Client: Which surface of the target does this binder cover? The target is a reverse transcriptase-like protein from Bacillales, and the stretch in hand may be only one domain of it. The binder is a nanobody, numbered here straight along its chain.
Target sequence: MEVFVDGASAGNPGPSGAGIVLKAEGIYEQFAIPLAVMTNHEAEFIAIKLGLEEAIKKQATLIRLYSDSKVAIEAIHKRHAKNPLFKPHLEAILEMADSFELFFAEWRNVSQNKQADQLARQAIKKQKQPGVK
Starting binder sequence: QVQLVESGGGLVQAGGSLRLSCAASGFTVSDRASGWYRQAPGKEREFVAAILGSEDDTYYADSVKGRFTISRDNAKNTVYLQMNSLKPEDTAVYYCAVKRYGGGSRGRGYLYWGQGTQVTVSS

Computed backbone of the complex, before any changes:
């Protein structure tokens, strides 16, 4: 299963959103998830966490995770984050990653992650509309 | 002592074949998910192939599908990558990875990794 994720923030910090695309044979699912006020980097970690949670619900066994956050991808590869804001998110990500039969985290530039980026921005816009969830 | 040792890399002409081996010691590869990755100079590491522990299902990157075959020999405790119809764009360091199962604590490195073997395909 391929899992494309993107975190976005309208400010630093600001209203944030996560975009997730799950892709496998017979599966193509999209999620636009509103997040709290946070920085763009924290939103990127949370988007990965939420994407892996959805993959677990699909009972996926081989995961190829794609993100345009070098900070998050490098933290996953070295299994360490210096920033205490990222540590609890990274720990949850690594716990889920270890539960898959195979897990791969790969960086992709934003042009190769357009759908997840659009979903993250859509999630932010939903928060700015009064009375809409 | 846990080790993965890749071998079988080298220089080959375009259209040629190589067989990479990943010999495991200190643990068994039987029923373990395994994979091959490659990294060309100045590029990100990319997925090549995987063989899952359950039912030996295989998966390939689109760029290698139909040319590369992953397999496992439990008796030799070895994972293989047969590479046919090699192209210059296949030039990279190839890494083997095998699923790790931690004792009482999951999450301390989910994969064992080899040191890599260089594959160079000349035109």
């Amino acid at each position: 299963m391929e899992v494309f994720v993107d975190g976005a923030s309208a400010g630093n910090p600001g209203p944030s959103g996560a975009g997730i695309v799950l892709k496998a044979e017979g599966i193509y699912e999209q999620f636009a998830i509103p997040l709290a006020v946070m920085t763009n980097h924290e939103a990127e970690f949370i988007a990965i966490k939420l994407g892996l949670e959805e993959a677990i619900k699909k009972q996926a066994t081989l995961i190829r995770l794609y993100s345009d956050s070098k900070v998050a991808i490098e933290a996953i590869h070295k299994r360490h984050a210096k920033n205490p804001l990222f540590k609890p998110h990274l720990e949850a990500i690594l716990e889920m990653a270890d539960s898959f039969e195979l897990f791969f985290a790969e960086w992709r530039n934003v042009s190769q992650n357009k759908q997840a980026d659009q979903l993250a921005r859509q999630a932010i816009k939903k928060q700015k509309q009064p009375g809409v969830k | 002592q846990v080790q993965l040792v890749e071998s079988g890399g080298g220089l080959v002409q375009a259209g040629g074949s190589l067989r990479l081996s990943c010999a495991a010691s200190g643990f068994t590869v039987s029923d373990r998910a395994s994979g091959w990755y490659r990294q060309a100079p100045g590029k990100e590491r990319e997925f090549v192939a995987a063989i899952l522990g359950s039912e030996d299902d295989t998966y390939y990157a689109d760029s290698v599908k139909g040319r590369f075959t992953i397999s496992r020999d439990n008796a030799k405790n070895t994972v293989y990558l047969q590479m046919n119809s090699l192209k210059p764009e296949d030039t990279a360091v190839y890494y083997c990875a095998v699923k790790r199962y931690g004792g009482g604590s999951r999450g301390r490195g989910y994969l064992y990794w080899g040191q890599g073997t260089q594959v160079t395909v000349s035109s």

Consultant: It covers a patch built from strands, helix ends and loops. The target's L62, R64, L102, F103, F104 and W107 give it a largely greasy, aromatic floor. The target's D98 and E101 add negative charge, and its H77 and R79 sit toward the edge. In the starting pose, the binder's A33 and L52 rest against E101 and L102, its Y59 covers L62, and its K99 side chain hydrogen-bonds to the backbone of D98 and F100. The binder's Y110 lies on D98 and F103, while its framework residues Y37, F47 and E44 reach F104, R64 and W107. All of this is modelled: the structures and the binding outcomes alike are computed, and nothing here has been measured.

Client: Take L52->R/S54->K/G109->N first, two mutations in CDR2 and one in CDR3. How does that candidate fare?

Consultant: Its predicted affinity falls, so the template stays the starting design. Before the change, the binder's L52 packs against the target's L62, E101 and L102, while S54 only grazes E101 and G109 only grazes R79. The model cannot place any of the three replacements with confidence. A charged arginine probably suits the greasy L62 and L102 less well than leucine, but the three mutations come together and their effects cannot be separated.

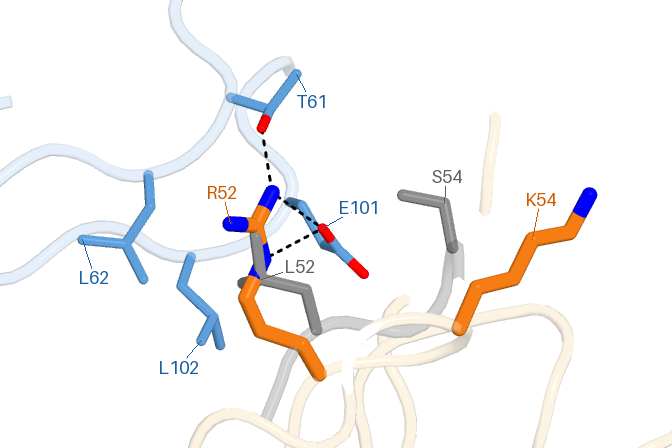
Close-up of L52->R/S54->K, old side chains gray and new ones orange, with the target's T61, L62, E101 and L102 in blue. These views use one predicted model apiece and draw its polar contacts as dashes; the discussion ignores those that don't recur across predictions.

Client: What about A33->G, in CDR1?

Consultant: Predicted affinity rises, and G33 enters the template. The alanine packs on the target's E101 and L102; the glycine merely brushes them. Elsewhere, the binder's Y37 gains a contact with the target's E106. Losing contact at position 33 does not itself explain a gain. Perhaps the smaller residue eases crowding there, though the contacts do not prove it.

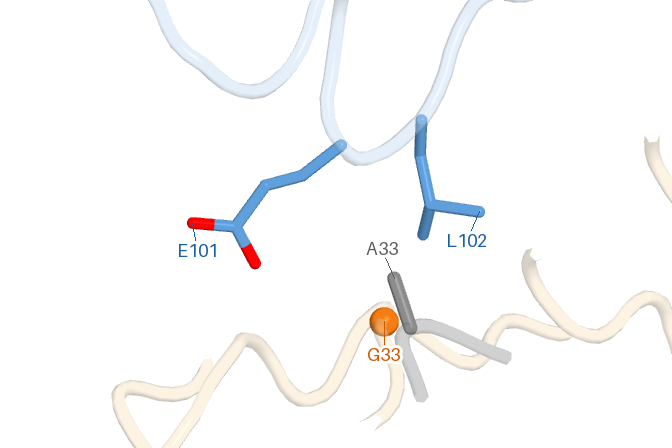
Close-up of A33->G, with the target's E101 and L102.

Client: And S34->D, the next residue along in CDR1?

Consultant: This candidate is much less likely to bind, by the model, so S34 stays. The serine lightly touches the target's L102, and the aspartate has no reliable placement. A plausible reason is that a negative charge is poorly suited to a spot beside a nonpolar leucine.

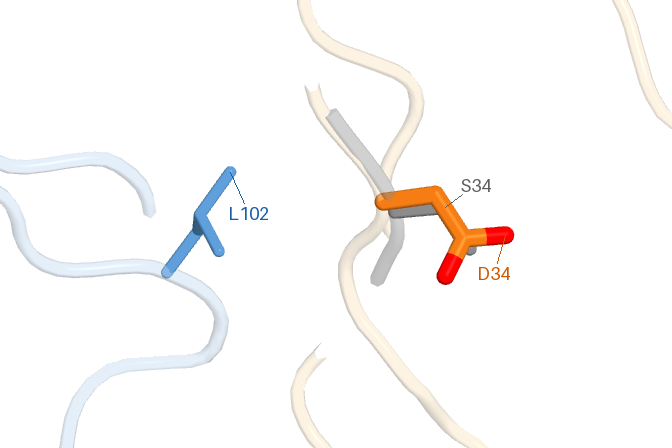
Close-up of S34->D, with the target's L102.

Client: Y59->D, in CDR2, swaps a large aromatic for a small acid. What follows?

Consultant: Predicted affinity barely moves, and the template is unchanged. Tyrosine packs on the target's L62, and so does aspartate. The binder's R45 loses its hydrogen bond to the target's H77, with no visible cost overall. The likely reading is that this position tolerates a change of size and polarity as long as some contact with L62 remains.

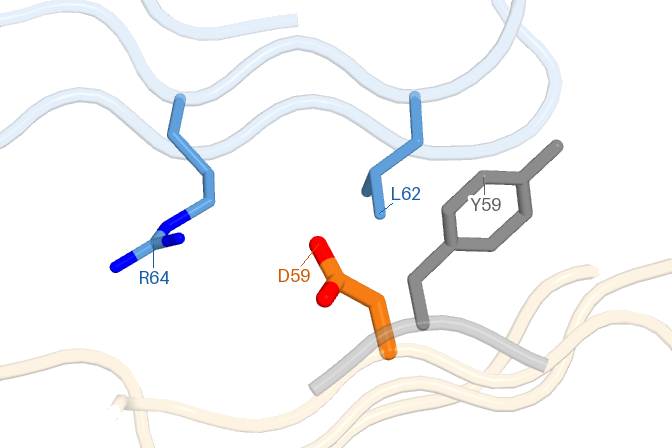
Close-up of Y59->D, with the target's L62 and R64.

Client: Now L52->E, a single mutation in CDR2.

Consultant: Predicted affinity falls steeply, and L52 is kept. In the template the leucine lies against the target's E101 and L102; the glutamate cannot be positioned confidently. Here the mutation stands alone, so the loss belongs to it. The probable cause is a negative charge replacing a greasy side chain, next to a target residue that is itself negative.

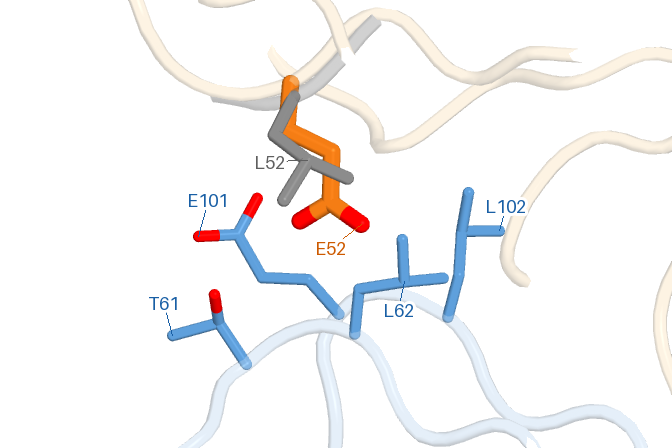
Close-up of L52->E, the variant laid onto the earlier design's pose, with the target's T61, L62, E101 and L102.

Client: In CDR3, what does K99->H do?

Consultant: It makes the candidate far less likely to bind, by the model, and K99 remains. The lysine side chain hydrogen-bonds to the backbone of the target's D98 and F100 and packs on E101. No dependable pose emerges for the histidine. Histidine is shorter and usually uncharged, so it is probably a weaker partner for this acidic corner.

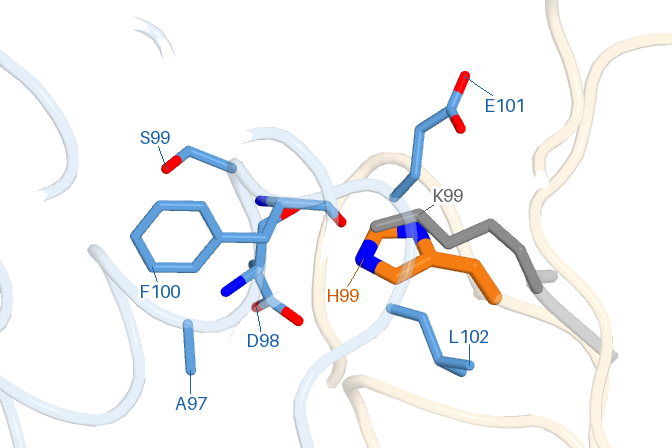
Close-up of K99->H, with the target's A97, D98, S99, F100, E101 and L102.

Client: G33->A/Y101->E/R108->S puts the alanine back in CDR1 and alters two CDR3 residues. Where does that land?

Consultant: Predicted affinity falls, and none of the three is adopted. A33 regains its packing on the target's E101 and L102. Position 101 has no steady target contact before or after. R108 packs on the target's D98, whereas S108 only skims H77. K99 gains a hydrogen bond to the backbone of E101, but the framework gives up contacts: Y37 with E106, R45 with H77, and F47's backbone hydrogen bond to E106. Losing a positive charge near D98 may contribute, though this set cannot isolate it.

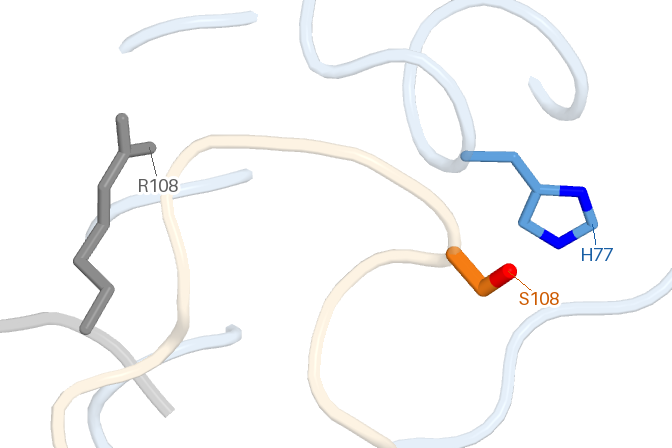
Close-up of R108->S, the old binder laid onto the new pose, with the target's H77.

Client: How about L52->I/K99->N/G109->V?

Consultant: Much lower predicted affinity, and the template stands. L52 packs on the target's E101 and L102, K99 holds the backbone of D98 and F100 while packing on E101, and G109 just touches D98. None of the replacements is confidently placed. Asparagine lacks lysine's positive charge, which probably matters beside D98 and E101. Isoleucine is as greasy as leucine, so whether it hurts by itself stays open, as it does for valine.

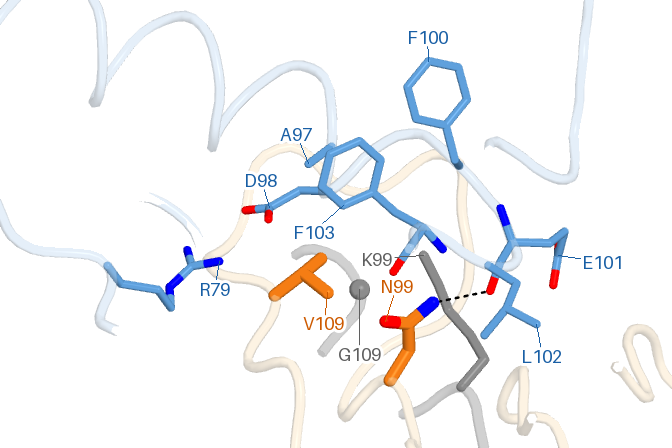
Close-up of K99->N/G109->V, with the target's R79, A97, D98, F100, E101, L102 and F103.

Client: Next, G33->A/G104->T/R108->N.

Consultant: The model makes this one far less likely to bind as well, so the template does not change. G33 grazes the target's E101 and L102, G104 has no steady target contact, and R108 packs on D98. All three new residues lack a trustworthy position. Trading arginine for uncharged asparagine again removes a positive charge near D98, a possible factor, but the blame cannot be divided among the three.

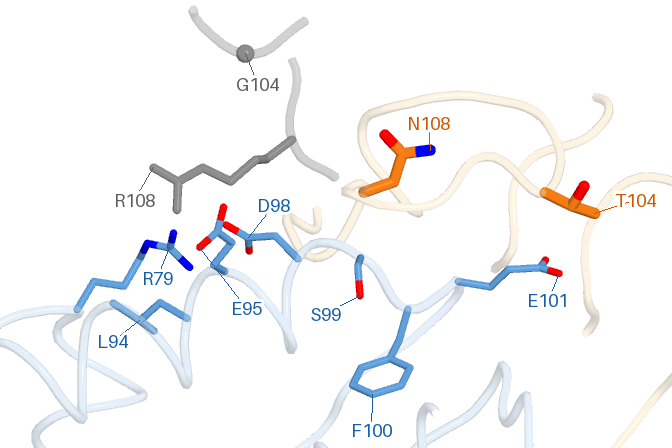
Close-up of R108->N/G104->T, the variant laid onto the earlier design's pose, with the target's R79, L94, E95, D98, S99, F100 and E101.

Client: R108->W tests that CDR3 position alone. What is the result?

Consultant: A steep drop in predicted affinity, and R108 stays. The arginine packs on the target's D98; the tryptophan has no confident placement. With nothing else altered, the drop belongs to this mutation. A bulky, uncharged aromatic is probably a poor substitute for a positive side chain beside an acid.

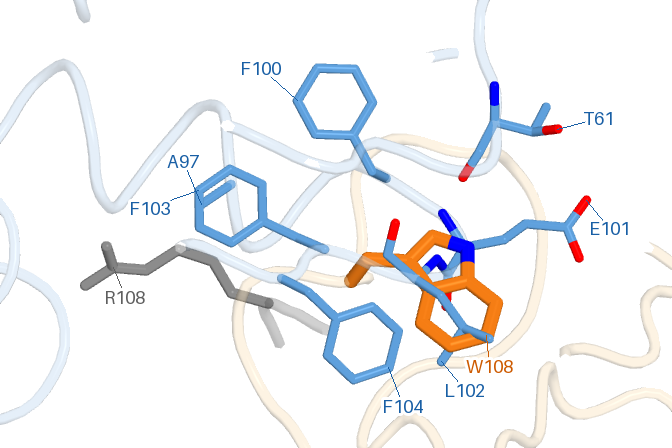
Close-up of R108->W, the variant laid onto the earlier design's pose, with the target's T61, A97, F100, E101, L102, F103 and F104.

Client: K99->R keeps the positive charge in CDR3. Does the model care about the difference?

Consultant: It does: predicted affinity falls, though less severely than with histidine, and lysine is retained. Arginine keeps the side-chain hydrogen bonds to the backbone of the target's D98 and F100, adds one to the backbone of E101, and packs on both acids. The binder's R45 loses its hydrogen bond to H77, but the same loss costs nothing visible with Y59->D. The contacts therefore do not explain the fall; charge alone seems not to be enough here.

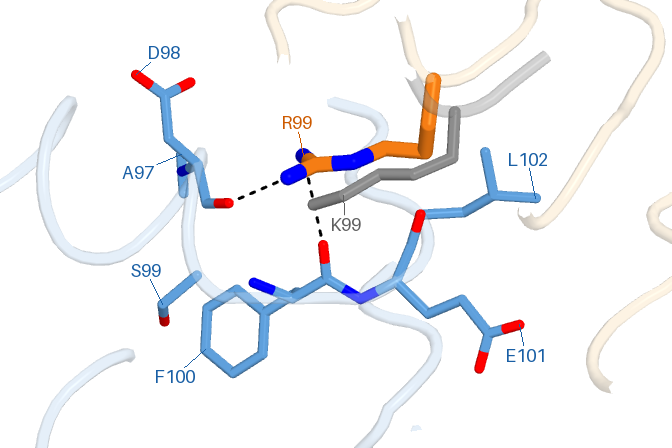
Close-up of K99->R, with the target's A97, D98, S99, F100, E101 and L102.

Client: D57->S/Y101->E/G103->R spans CDR2 and CDR3. What does the model say?

Consultant: Predicted affinity rises, and all three mutations join the template. Positions 57 and 101 have no steady target contact either way. G103 has none, while R103 lightly touches the target's D98, and the neighbouring G104 gains a backbone hydrogen bond to R79. A positive side chain near D98 is a sensible pairing of charges, but no candidate separates the three, so the credit is shared.

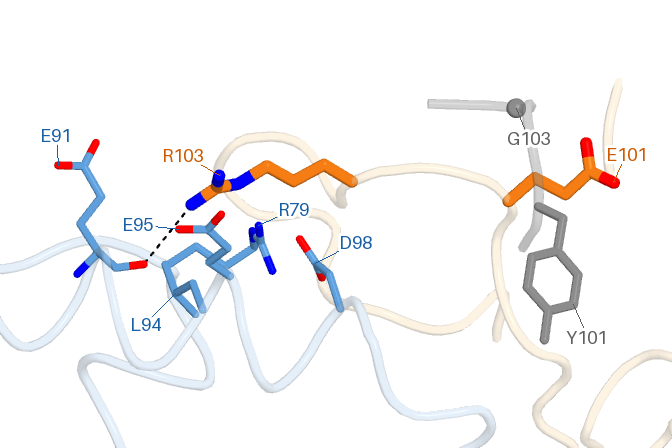
Close-up of G103->R/Y101->E, the old binder laid onto the new pose, with the target's R79, E91, L94, E95 and D98.

Client: Back to CDR2 with Y59->R. What changes?

Consultant: Essentially nothing in predicted affinity, so Y59 stays. Arginine packs on the target's L62 just as tyrosine does. The framework residue W113 picks up packing on F104, while R45 drops its hydrogen bond to H77. Tyrosine, aspartate and arginine all keep the L62 contact, which probably explains why the position is so forgiving.

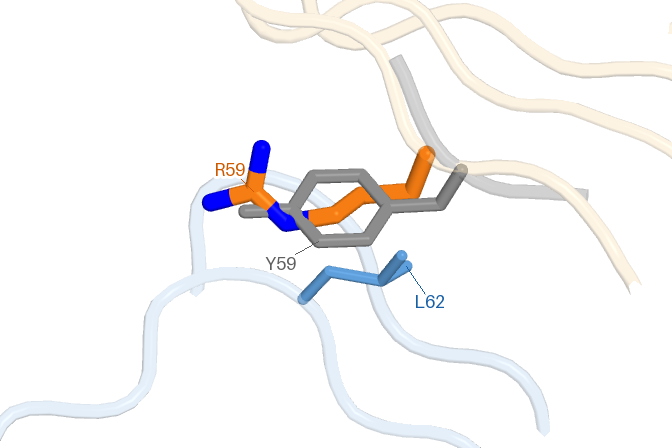
Close-up of Y59->R, with the target's L62.

Client: And G104->N, in CDR3?

Consultant: The candidate is less likely to bind, by the model, and G104 is kept. The glycine's backbone hydrogen bond to the target's R79 disappears, and asparagine finds no steady contact of its own. R106 gains packing on the target's E95, which evidently does not compensate. The lost hydrogen bond is the likeliest cost, perhaps because a side chain fits less easily here than none.

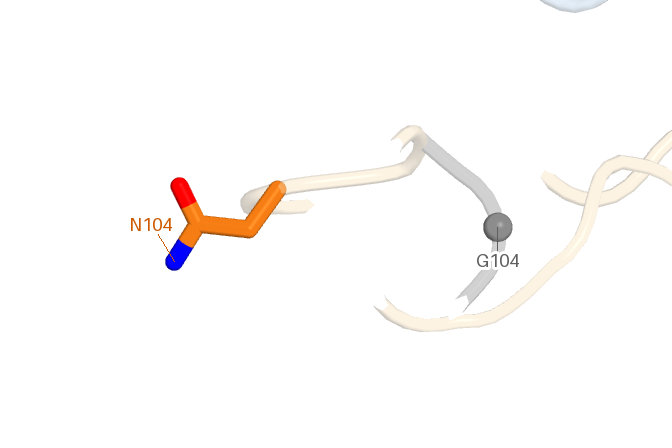
Close-up of G104->N, the old binder laid onto the new pose, with no target residue close enough to be drawn.

Client: Y110->F, also in CDR3, removes a single hydroxyl. What happens?

Consultant: Predicted affinity rises, and F110 enters the template. Tyrosine packs on the target's A97, D98 and F103. Phenylalanine keeps those neighbours and also reaches I76, R79 and L94. The R45 hydrogen bond to H77 is lost, yet the prediction still improves. Phenylalanine is the greasier ring, which probably suits a pocket lined largely with nonpolar residues.

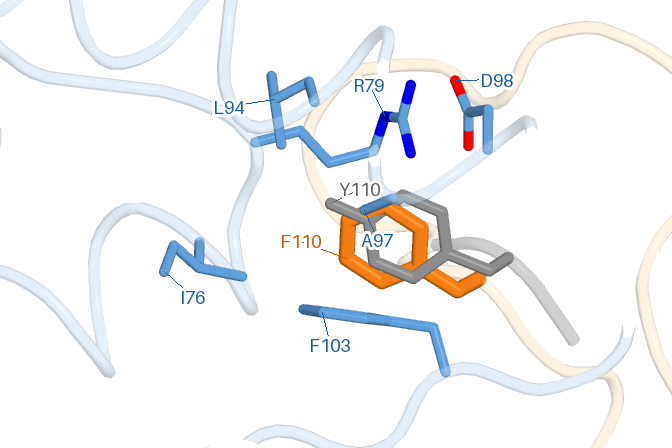
Close-up of Y110->F, with the target's I76, R79, L94, A97, D98 and F103.

Client: What about L52->H in CDR2?

Consultant: Predicted affinity drops sharply, and the leucine stays. L52 packs on the target's L62, E101 and L102; H52 keeps only E101. G33 gains a backbone hydrogen bond to E101, without rescuing the candidate. The more polar histidine probably gives up the greasy contact that leucine makes with L62 and L102.

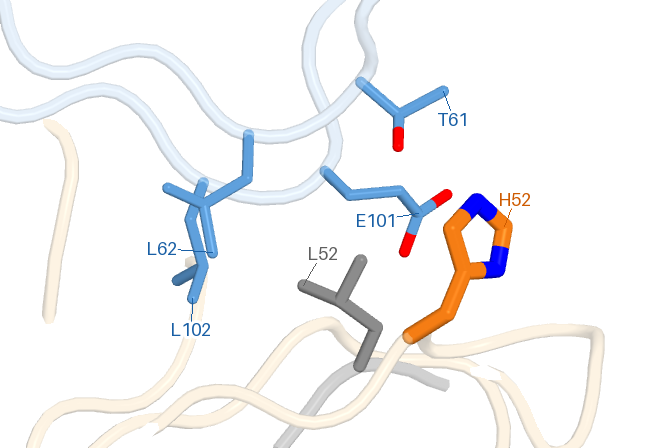
Close-up of L52->H, with the target's T61, L62, E101 and L102.

Client: And K99->Y in CDR3?

Consultant: Far less likely to bind, by the model; K99 is retained. The lysine's side-chain hydrogen bonds to the backbone of the target's D98 and F100, and its packing on E101, give way to a tyrosine with no reliable pose. An aromatic ring without a positive charge is probably a poor match for these acids.

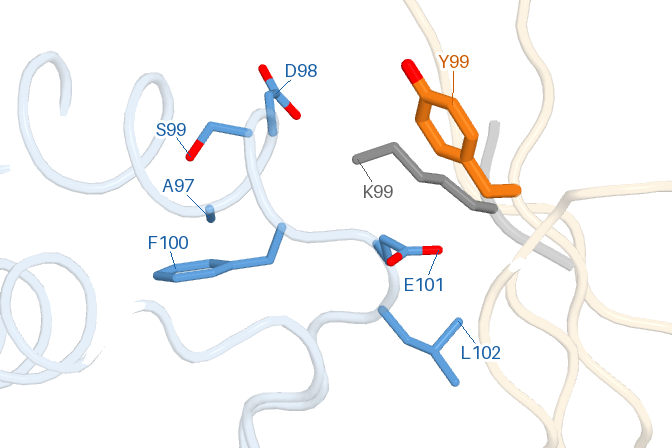
Close-up of K99->Y, the variant laid onto the earlier design's pose, with the target's A97, D98, S99, F100, E101 and L102.

Client: K99->H again, this time on the updated template. Does the new background alter the answer?

Consultant: No, predicted affinity again falls a long way, and the lysine stays. It makes the same contacts with D98, F100 and E101 as before, and histidine again cannot be placed confidently. The changes elsewhere in the binder do not make up for losing lysine, probably because its charge and length still matter here.

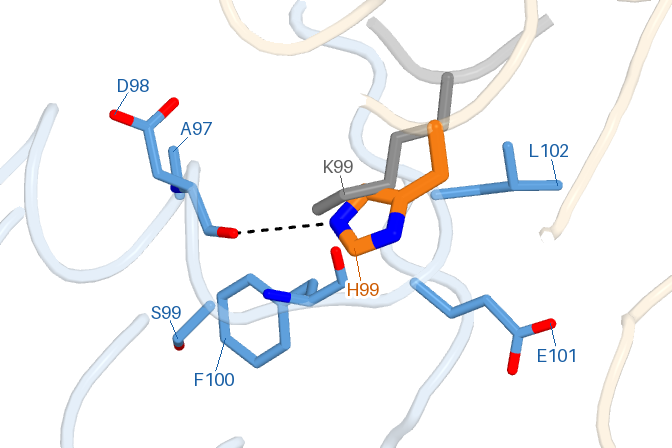
Close-up of K99->H on the updated template, with the target's A97, D98, S99, F100, E101 and L102.

Client: Which design is the overall best, then?

Consultant: The template carrying A33->G, D57->S/Y101->E/G103->R and Y110->F. Its predicted affinity is far above the starting design's, with moderate confidence in the modelled interface.
Final binder sequence: QVQLVESGGGLVQAGGSLRLSCAASGFTVSDRGSGWYRQAPGKEREFVAAILGSEDSTYYADSVKGRFTISRDNAKNTVYLQMNSLKPEDTAVYYCAVKREGRGSRGRGFLYWGQGTQVTVSS

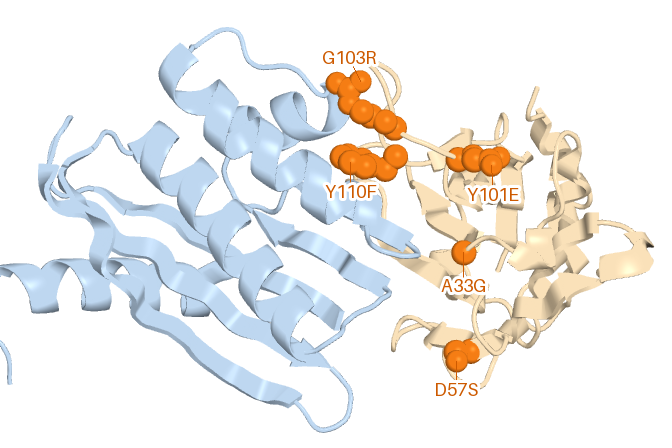
The whole final complex, target pale blue and binder pale orange, with the side chains that differ from the start as orange spheres.

Client: What does this target want from a binder?

Consultant: The predictions favor a greasy core flanked by positive charge. Position 52 wants leucine over the target's L62 and L102; glutamate and histidine each cost a great deal there, and isoleucine is untested alone. Position 110 favors phenylalanine in the pocket around L94, A97 and F103. Position 99 wants lysine specifically: histidine and tyrosine fail badly in the model, and even arginine loses ground. Position 108 favors arginine near D98, with tryptophan clearly disfavored and serine or asparagine seen only in losing combinations.

Small residues suit other places. Glycine is favored at 33 and at 104, and serine at 34 is far better than aspartate. Position 59 is free to vary while it still covers L62. Arginine at 103 looks promising near D98, but it arrives with two other mutations, so its own share is unknown. Above all, the predictions advise against putting negative charge at 34 or 52, and against judging a mutation by its contacts alone: K99->R gains contacts and falls, while A33->G loses some and rises.